# Changes to a nanobody against a DUF1257 domain-containing protein

Target, a DUF1257 domain-containing protein from a Chloroflexota bacterium: MSHFTRVRTQFRDLDRMRTALVDLGYTVEEGAVRGYQGRQEKADIVVRTDTDFDIGFRREGESVIMVGDFWGLRINRSEFLQQVTQRYAYLTVSEQAAANGWQMTTEEVQEDGSIRLVMQRWA

Starting nanobody, numbered sequentially along the chain: EVQLVESGGGLVQAGGSLRLSCVASGIISSLYYMAWYRQPPGNERDWVATILAGVIVYADSVKGRFTVSRDNAKNTLYLQMNSLEPEDTATYYCWDNQNKIWGQGTLVTVSS

The two are predicted to dock like this:
């Protein structure tokens, strides 16, 4: 039987997700997510791991779904998703700031792992 | 379906503190992408701070004085305001960027 898990995420922009994953040092491809007993499922982004199991992201409507056979992966799902989400959020804020004429002046990583930014208007 | 209700505004002397709350009701994704804005009397609405997942961003005018936090169990976003100045007088709104919803606002008045 399939052990693929699908987790709804808050992501909306697949291109930004690809950039976030690459920034975190992951190898990303298009194609099929590999799972238990050679099972496969299509995804828009496929994250290769050091195992025979992959993590995928697929758009479904307005949402992006994370897909994977997490029984076979050696990655903590929550920790992975948190890291990707934080990088994605950083990229989102940076793009919006640049588009709206804001400049980042301070960046600090807090003790709880969150990122604190300060923005100043140009002009 | 989703509503945002701000509270905690009031009259405070310069140098004082207030904590604003924004309670979300209905379906809201763990307060994922939220912001605080303020509108001084007779002026345009101006951005104060944003929280997006684990990233918190402040306008430089409030750096070090204002702190955003959230309590997902209570569906509540907070704005702790310290060292208030008369220029901070405004109606404060929370904004849910994901659902494109404004709160109704809470008035903060800072007197000299």
């Amino acid at each position: 039987m399939s052990h693929f898990t699908r987790v709804r995420t808050q992501f909306r922009d697949l291109d930004r997700m690809r950039t976030a994953l690459v920034d975190l040092g992951y190898t990303v491809e298009e194609g099929a997510v590999r799972g238990y007993q050679g099972r496969q499922e299509k995804a828009d982004i496929v994250v290769r791991t050091d195992t025979d199991f992959d993590i995928g992201f697929r758009r479904e409507g307005e949402s992006v779904i994370m897909v994977g056979d997490f029984w076979g992966l050696r990655i903590n799902r929550s920790e992975f998703l948190q890291q990707v989400t934080q990088r994605y959020a950083y990229l989102t804020v940076s793009e919006q700031a640049a588009a709206n004429g804001w400049q980042m002046t301070t960046e600090e990583v807090q003790e709880d792992g969150s990122i604190r930014l300060v923005m100043q208007r140009w002009a | 379906e989703v509503q945002l209700v701000e509270s905690g505004g009031g009259l405070v002397q310069a140098g004082g503190s207030l904590r604003l709350s924004c309670v979300a009701s209905g379906i809201i994704s763990s307060l994922y992408y939220m912001a605080w804005y303020r509108q001084p009397p007779g002026n345009e609405r101006d951005w104060v701070a944003t929280i997006l997942a684990g990233v918190i961003v402040y306008a430089d005018s409030v750096k070090g004085r204002f702190t955003v936090s959230r309590d997902n169990a209570k569906n509540t976003l907070y704005l702790q305001m310290n060292s208030l100045e008369p220029e901070d007088t405004a109606t404060y709104y929370c904004w849910d960027n994901q659902n494109k919803i404004w709160g109704q606002g809470t008035l903060v008045t800072v007197s000299s």

All structures and outcomes here are computed predictions, and no binding has been measured.

## S29D + V55P

The binder's Ser29, in CDR1, grazes target Gln10, while its Val55, in CDR2, rests against Ala89 on a target helix and Leu117 on a target strand. The design is predicted to bind worse, and the starting sequence remains the parent. No reliable pose emerges. Proline may distort the stretch of CDR2 that pairs with the strand, although Asp29 could also contribute.

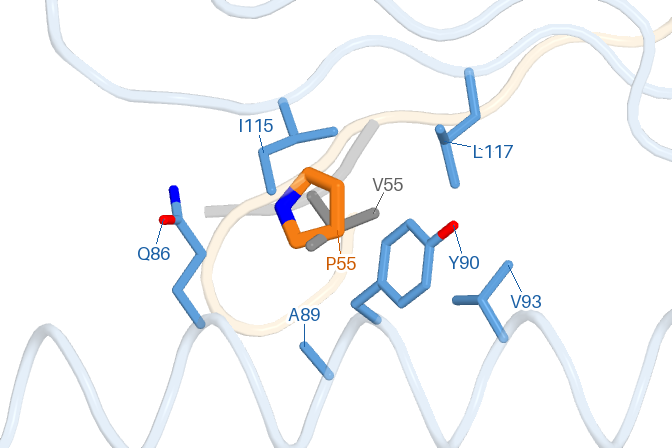
V55P near target Ala89 and Leu117, with the variant laid onto the parent's pose (old side chain gray, new one orange, target residues blue). Throughout, dashed lines are the polar contacts of just the one model drawn; the text counts only contacts that most of the models share.

## L52V + Y58V

In CDR2, Leu52 contacts the target helix at Ala89, Thr92 and Val93. Binder Tyr58 lies against target Arg116 and makes backbone hydrogen bonds to Leu117 and Met119. The modelled interface deteriorates. The binder cannot be placed with confidence, perhaps because the shorter valines leave gaps.

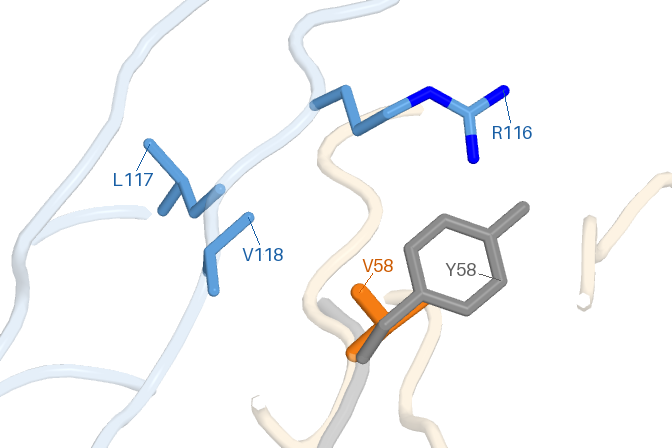
Y58V beside target Arg116, Leu117 and Val118.

## I56Y + V57Y

Binder Ile56 pairs its backbone with target Ile115 and Leu117, and binder Val57 touches target Val93, Leu117 and Met119. Together the changes are predicted to diminish binding. The pose becomes uncertain, possibly because a ring at 57 crowds the space between helix and strand.

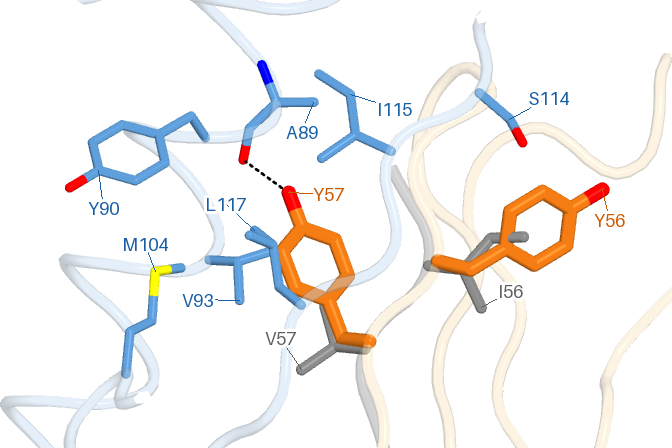
I56Y and V57Y near target Val93, Ile115 and Leu117.

## Y58D + Q98N

Binder Tyr58 leans on target Arg116, while Gln98, in CDR3, hydrogen-bonds to target Gln10 and touches Arg12. This design is predicted to bind far better and becomes the parent. Asp58 keeps the backbone bonds and forms a salt bridge with Arg116, whereas Asn98 has no lasting contact. Charge pairing is a plausible explanation, but the gain cannot be assigned to either change alone.

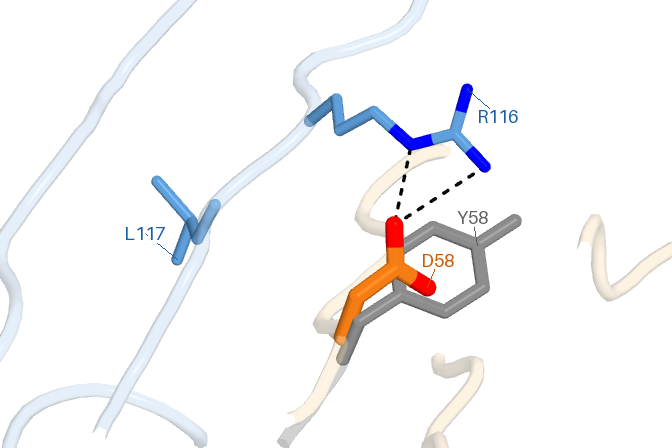
Y58D beside target Arg116 and Leu117.

## Y32V

In the parent, CDR1's Tyr32 only brushes target Gln10. Predicted binding is essentially unchanged, and the parent is retained. Val32 makes no consistent contact, while binder Ser29 gains a hydrogen bond to Gln10. The ring appears dispensable.

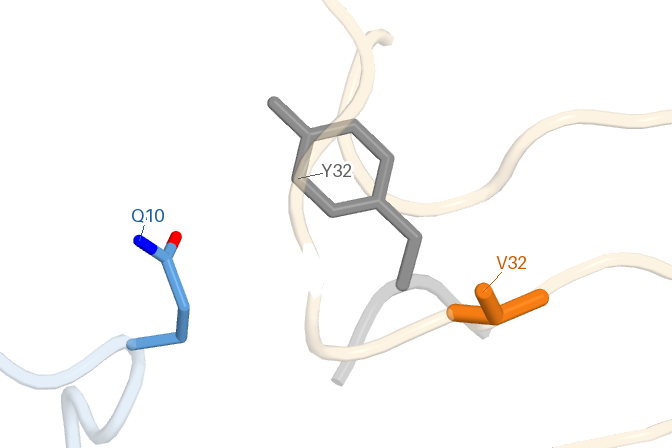
Y32V near target Gln10.

## I56T + D58Y

Binder Ile56 and Asp58 both pair with the target strand and contact its Arg116, the aspartate through its salt bridge. The modelled interface holds about level, so the parent stays. The backbone bonds persist, Thr56 leaves Arg116, and Tyr58 lies against it again. Unless Thr56 compensates for its loss, the salt bridge alone does not explain the earlier gain.

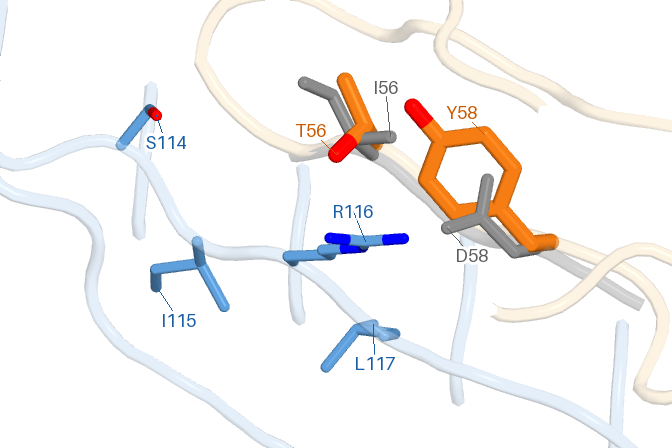
I56T and D58Y along target Ser114 to Leu117.

## S30A + D58T

CDR1's Ser30 has no regular target partner, and binder Asp58 pairs with target Arg116. The design is predicted to bind worse. Ala30 also stays clear of the target, while Thr58 keeps only the backbone bonds. Position 58 may need to engage Arg116, by charge or with a ring, though an effect of Ala30 is not excluded.

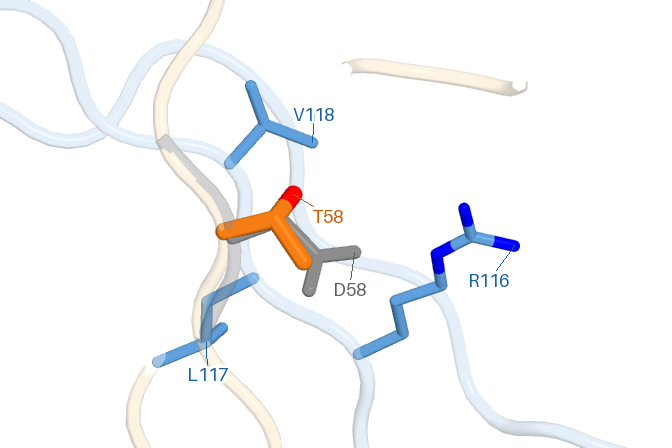
D58T beside target Arg116, Leu117 and Val118.

## G54N + I56T

The backbone of CDR2's Gly54 hydrogen-bonds to target Gln86 and Ile115, and binder Ile56 pairs with the strand while touching Arg116. The modelled interface improves, and both changes pass into the new parent. Asn54 keeps the Ile115 bond, hydrogen-bonds to Gln86 and nestles against it and Ser114. Thr56 retains the pairing, and binder Val55 trades target Tyr90 for Ile115. A small amide probably suits this polar spot, although its effect is not isolated.

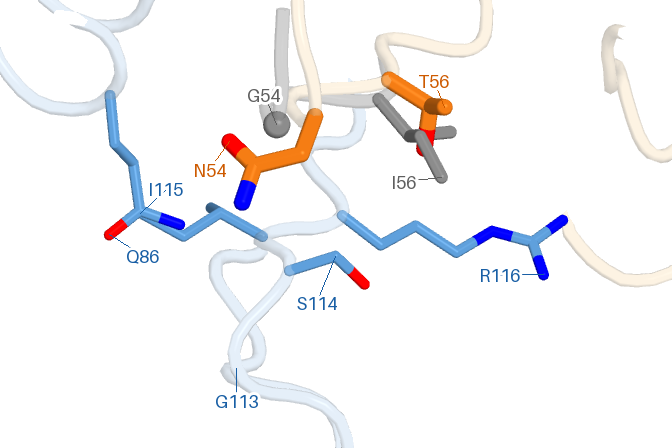
G54N and I56T near target Gln86 and Gly113 to Arg116.

## T56A

Binder Thr56 meets target Ile115 and Leu117 through its backbone. There is no appreciable change in predicted binding, and threonine stays. Ala56 preserves the pairing and touches Arg116, while hydrogen bonds from binder Tyr33 to target Gln96 and from binder Phe66 to Arg116 disappear. The backbone seems to matter most here.

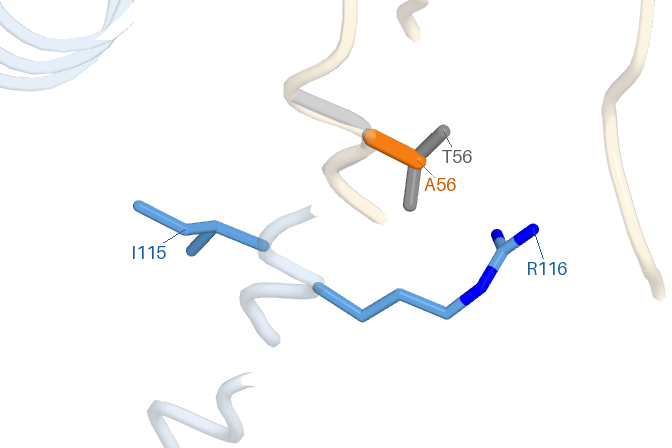
T56A beside target Ile115 and Arg116.

## V55Y + T56A

Binder Val55 sits among target Ala89, Ile115 and Leu117, next to the strand-pairing Thr56. The pair is predicted to diminish binding sharply. No dependable pose is found. Since T56A alone is tolerated, the likely cause is a tyrosine too large for the space at 55.

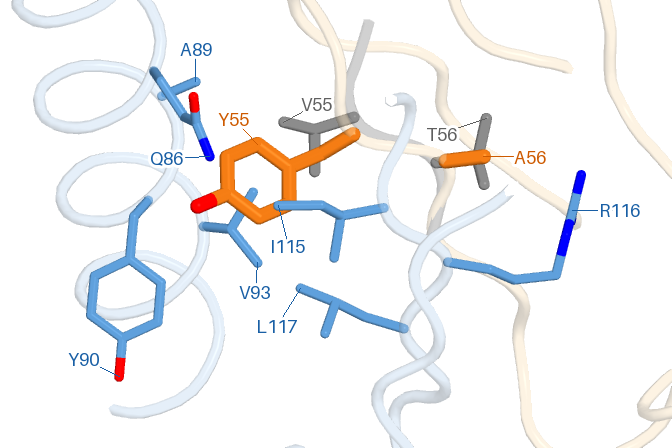
V55Y and T56A near target Ala89, Tyr90, Ile115 and Leu117.

## V55M + N98E

Binder Val55 fills that same hydrophobic groove, and in this parent Asn98 hydrogen-bonds to target Gln10. The modelled interface deteriorates. Met55 keeps valine's partners and also reaches target Tyr90 and Val93, while Glu98 only skims Gln10. A strained methionine or the lost hydrogen bond could be responsible, and the added contacts do not make up the difference.

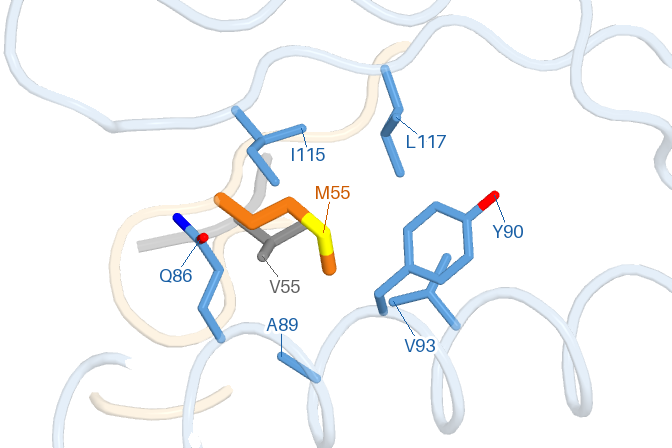
V55M among target Ala89, Tyr90, Val93, Ile115 and Leu117.

## L52F + N54I

Binder Leu52 lies on the target helix, and Asn54 links target Gln86 with Ser114 and Ile115. This design is predicted to bind much worse. Its placement is unreliable. Phenylalanine may crowd the helix, and isoleucine offers Gln86 no side-chain hydrogen bond.

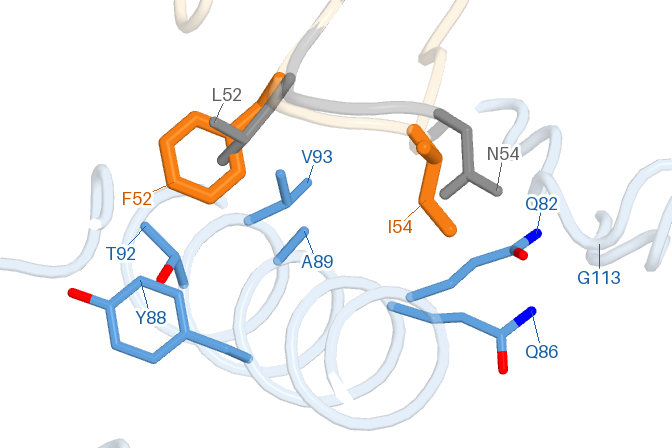
L52F and N54I near target Gln86, Ala89, Thr92 and Val93.

## N54D + V55E

Binder Asn54 hydrogen-bonds to target Gln86, while Val55 contacts target Ala89, Ile115 and Leu117. The modelled interface deteriorates severely. Without a trustworthy pose there are no contacts to inspect, but burying glutamate in a hydrophobic groove, beside another new negative charge, would probably be costly.

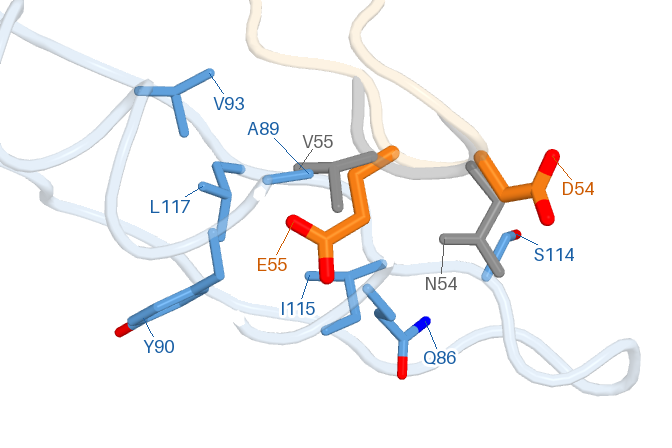
N54D and V55E near target Gln86, Ala89, Ile115 and Leu117, with the variant laid onto the parent's pose.

## V57A

Binder Val57 touches target Val93, Leu117 and Met119. Alanine is predicted to boost binding, and this design becomes the parent. Ala57 touches only Met119. Binder Leu31 replaces Tyr32 against target Gln10 and Thr85, and binder Tyr33 gains target Val93 while losing its hydrogen bond to Gln96. The smaller side chain may let the binder settle more comfortably against the helix.

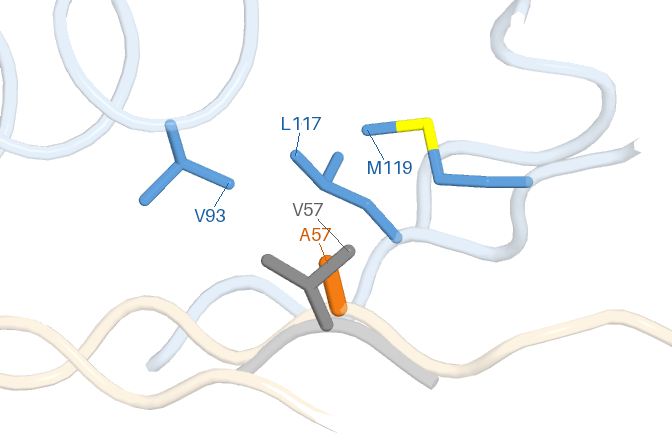
V57A near target Val93, Leu117 and Met119.

## Y32T + L52K

Binder Tyr32 is at the fringe of target Gln10, while Leu52 covers target Ala89, Thr92 and Val93. The design is predicted to bind far worse. The binder shifts position, neither new residue holds a target contact, and binder Phe66 loses its backbone bond to target Arg116. Because position 32 tolerated valine earlier, a charged lysine facing the largely nonpolar helix patch is the likelier cause.

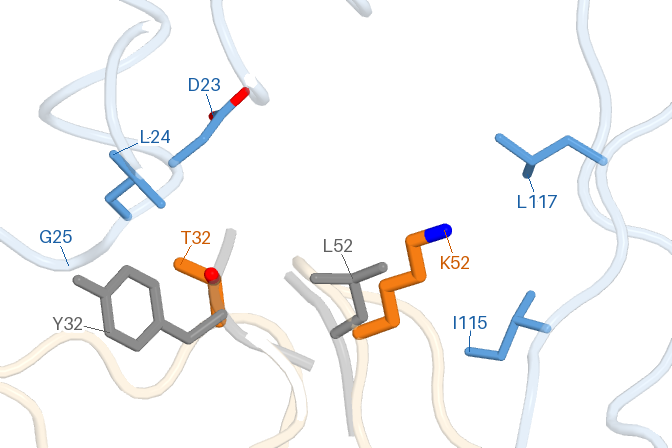
Y32T and L52K, with the parent laid onto the new pose and target Asp23, Leu24, Gly25, Ile115 and Leu117 drawn.

## L52I + N54Y

Binder Leu52 spans the same helix patch, and Asn54 hydrogen-bonds to target Gln86. These changes are predicted to diminish binding. Ile52 no longer reaches target Val93. Tyr54 touches target Gln82, Gln86 and Ser114 but hydrogen-bonds only through its backbone. Poorer helix coverage and the missing amide could each contribute.

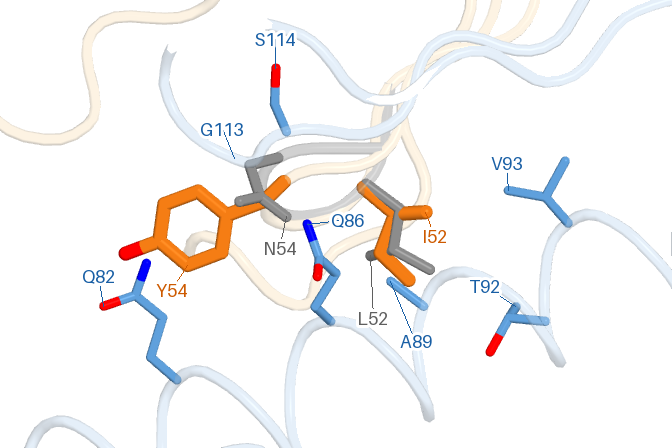
L52I and N54Y near target Gln82, Gln86, Ala89, Thr92 and Val93.

## N54Y + T56Y

Binder Asn54 engages target Gln86 and Ser114, and Thr56 pairs with target Ile115 and Leu117. The modelled interface deteriorates. Strand pairing survives and Tyr56 lies across Ser114 and Arg116, but Tyr54 again bonds to Gln86 only through its backbone, and binder Phe66 loses its bond to Arg116. Both designs with Tyr54 fall behind, which suggests that asparagine fits better, though neither isolates it.

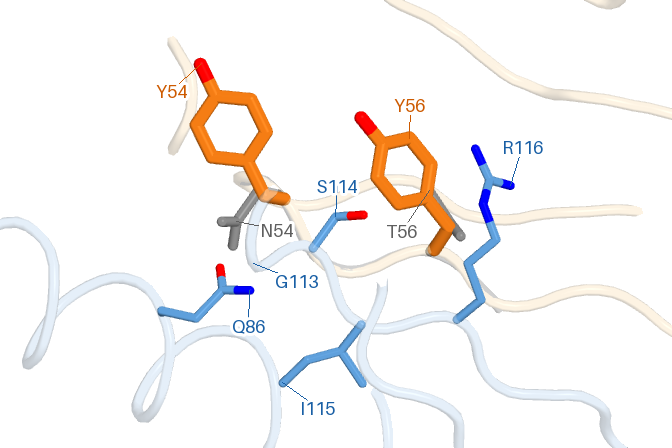
N54Y and T56Y near target Gln86 and Gly113 to Arg116.

## The best design

The V57A design is best overall, carrying G54N + I56T + V57A + Y58D + Q98N. It has a confidently modelled interface and is predicted to bind far better than the start.

Its sequence is: EVQLVESGGGLVQAGGSLRLSCVASGIISSLYYMAWYRQPPGNERDWVATILANVTADADSVKGRFTVSRDNAKNTLYLQMNSLEPEDTATYYCWDNNNKIWGQGTLVTVSS

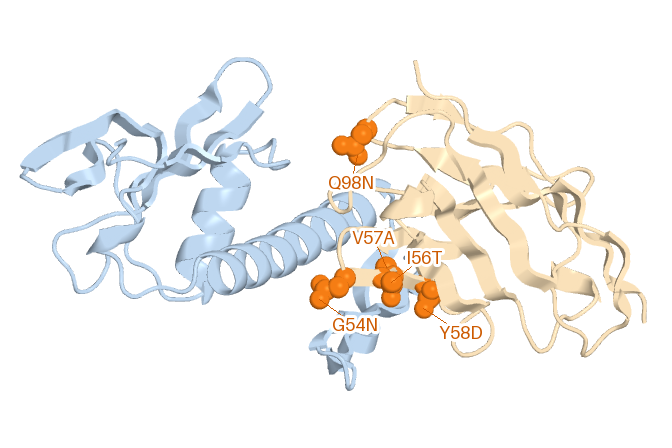
The whole final complex, with the target pale blue, the binder pale orange and side chains that differ from the start as orange spheres.

## What this target wants

The predictions favor a binder that extends the target's sheet, with backbone bonds from positions 54, 56, 58 and 60 to target Ile115, Leu117 and Met119. Beside this pairing, they favor compact hydrophobic side chains: Leu52 on the helix, Val55 between helix and strand, and a small Ala57 against Met119. Position 54 appears to suit an amide for target Gln86. Position 58 does well with aspartate or tyrosine against target Arg116, while 56 accepts isoleucine, threonine or alanine.

In the final model, binder Leu31 and Tyr33 add helix contacts, Trp47 meets target Trp102 and Met119, and Asp46 forms a salt bridge with target Arg121, though none of these positions was varied. Asn98 accompanies the largest predicted gain, but its contacts do not explain that gain.

The predictions disfavor charged or aromatic residues at 52 and 55, proline at 55, bulk at 54 and 57, and valine or threonine at 58. Most of these warnings come from paired changes, so they are less certain than the preference for alanine over valine at 57.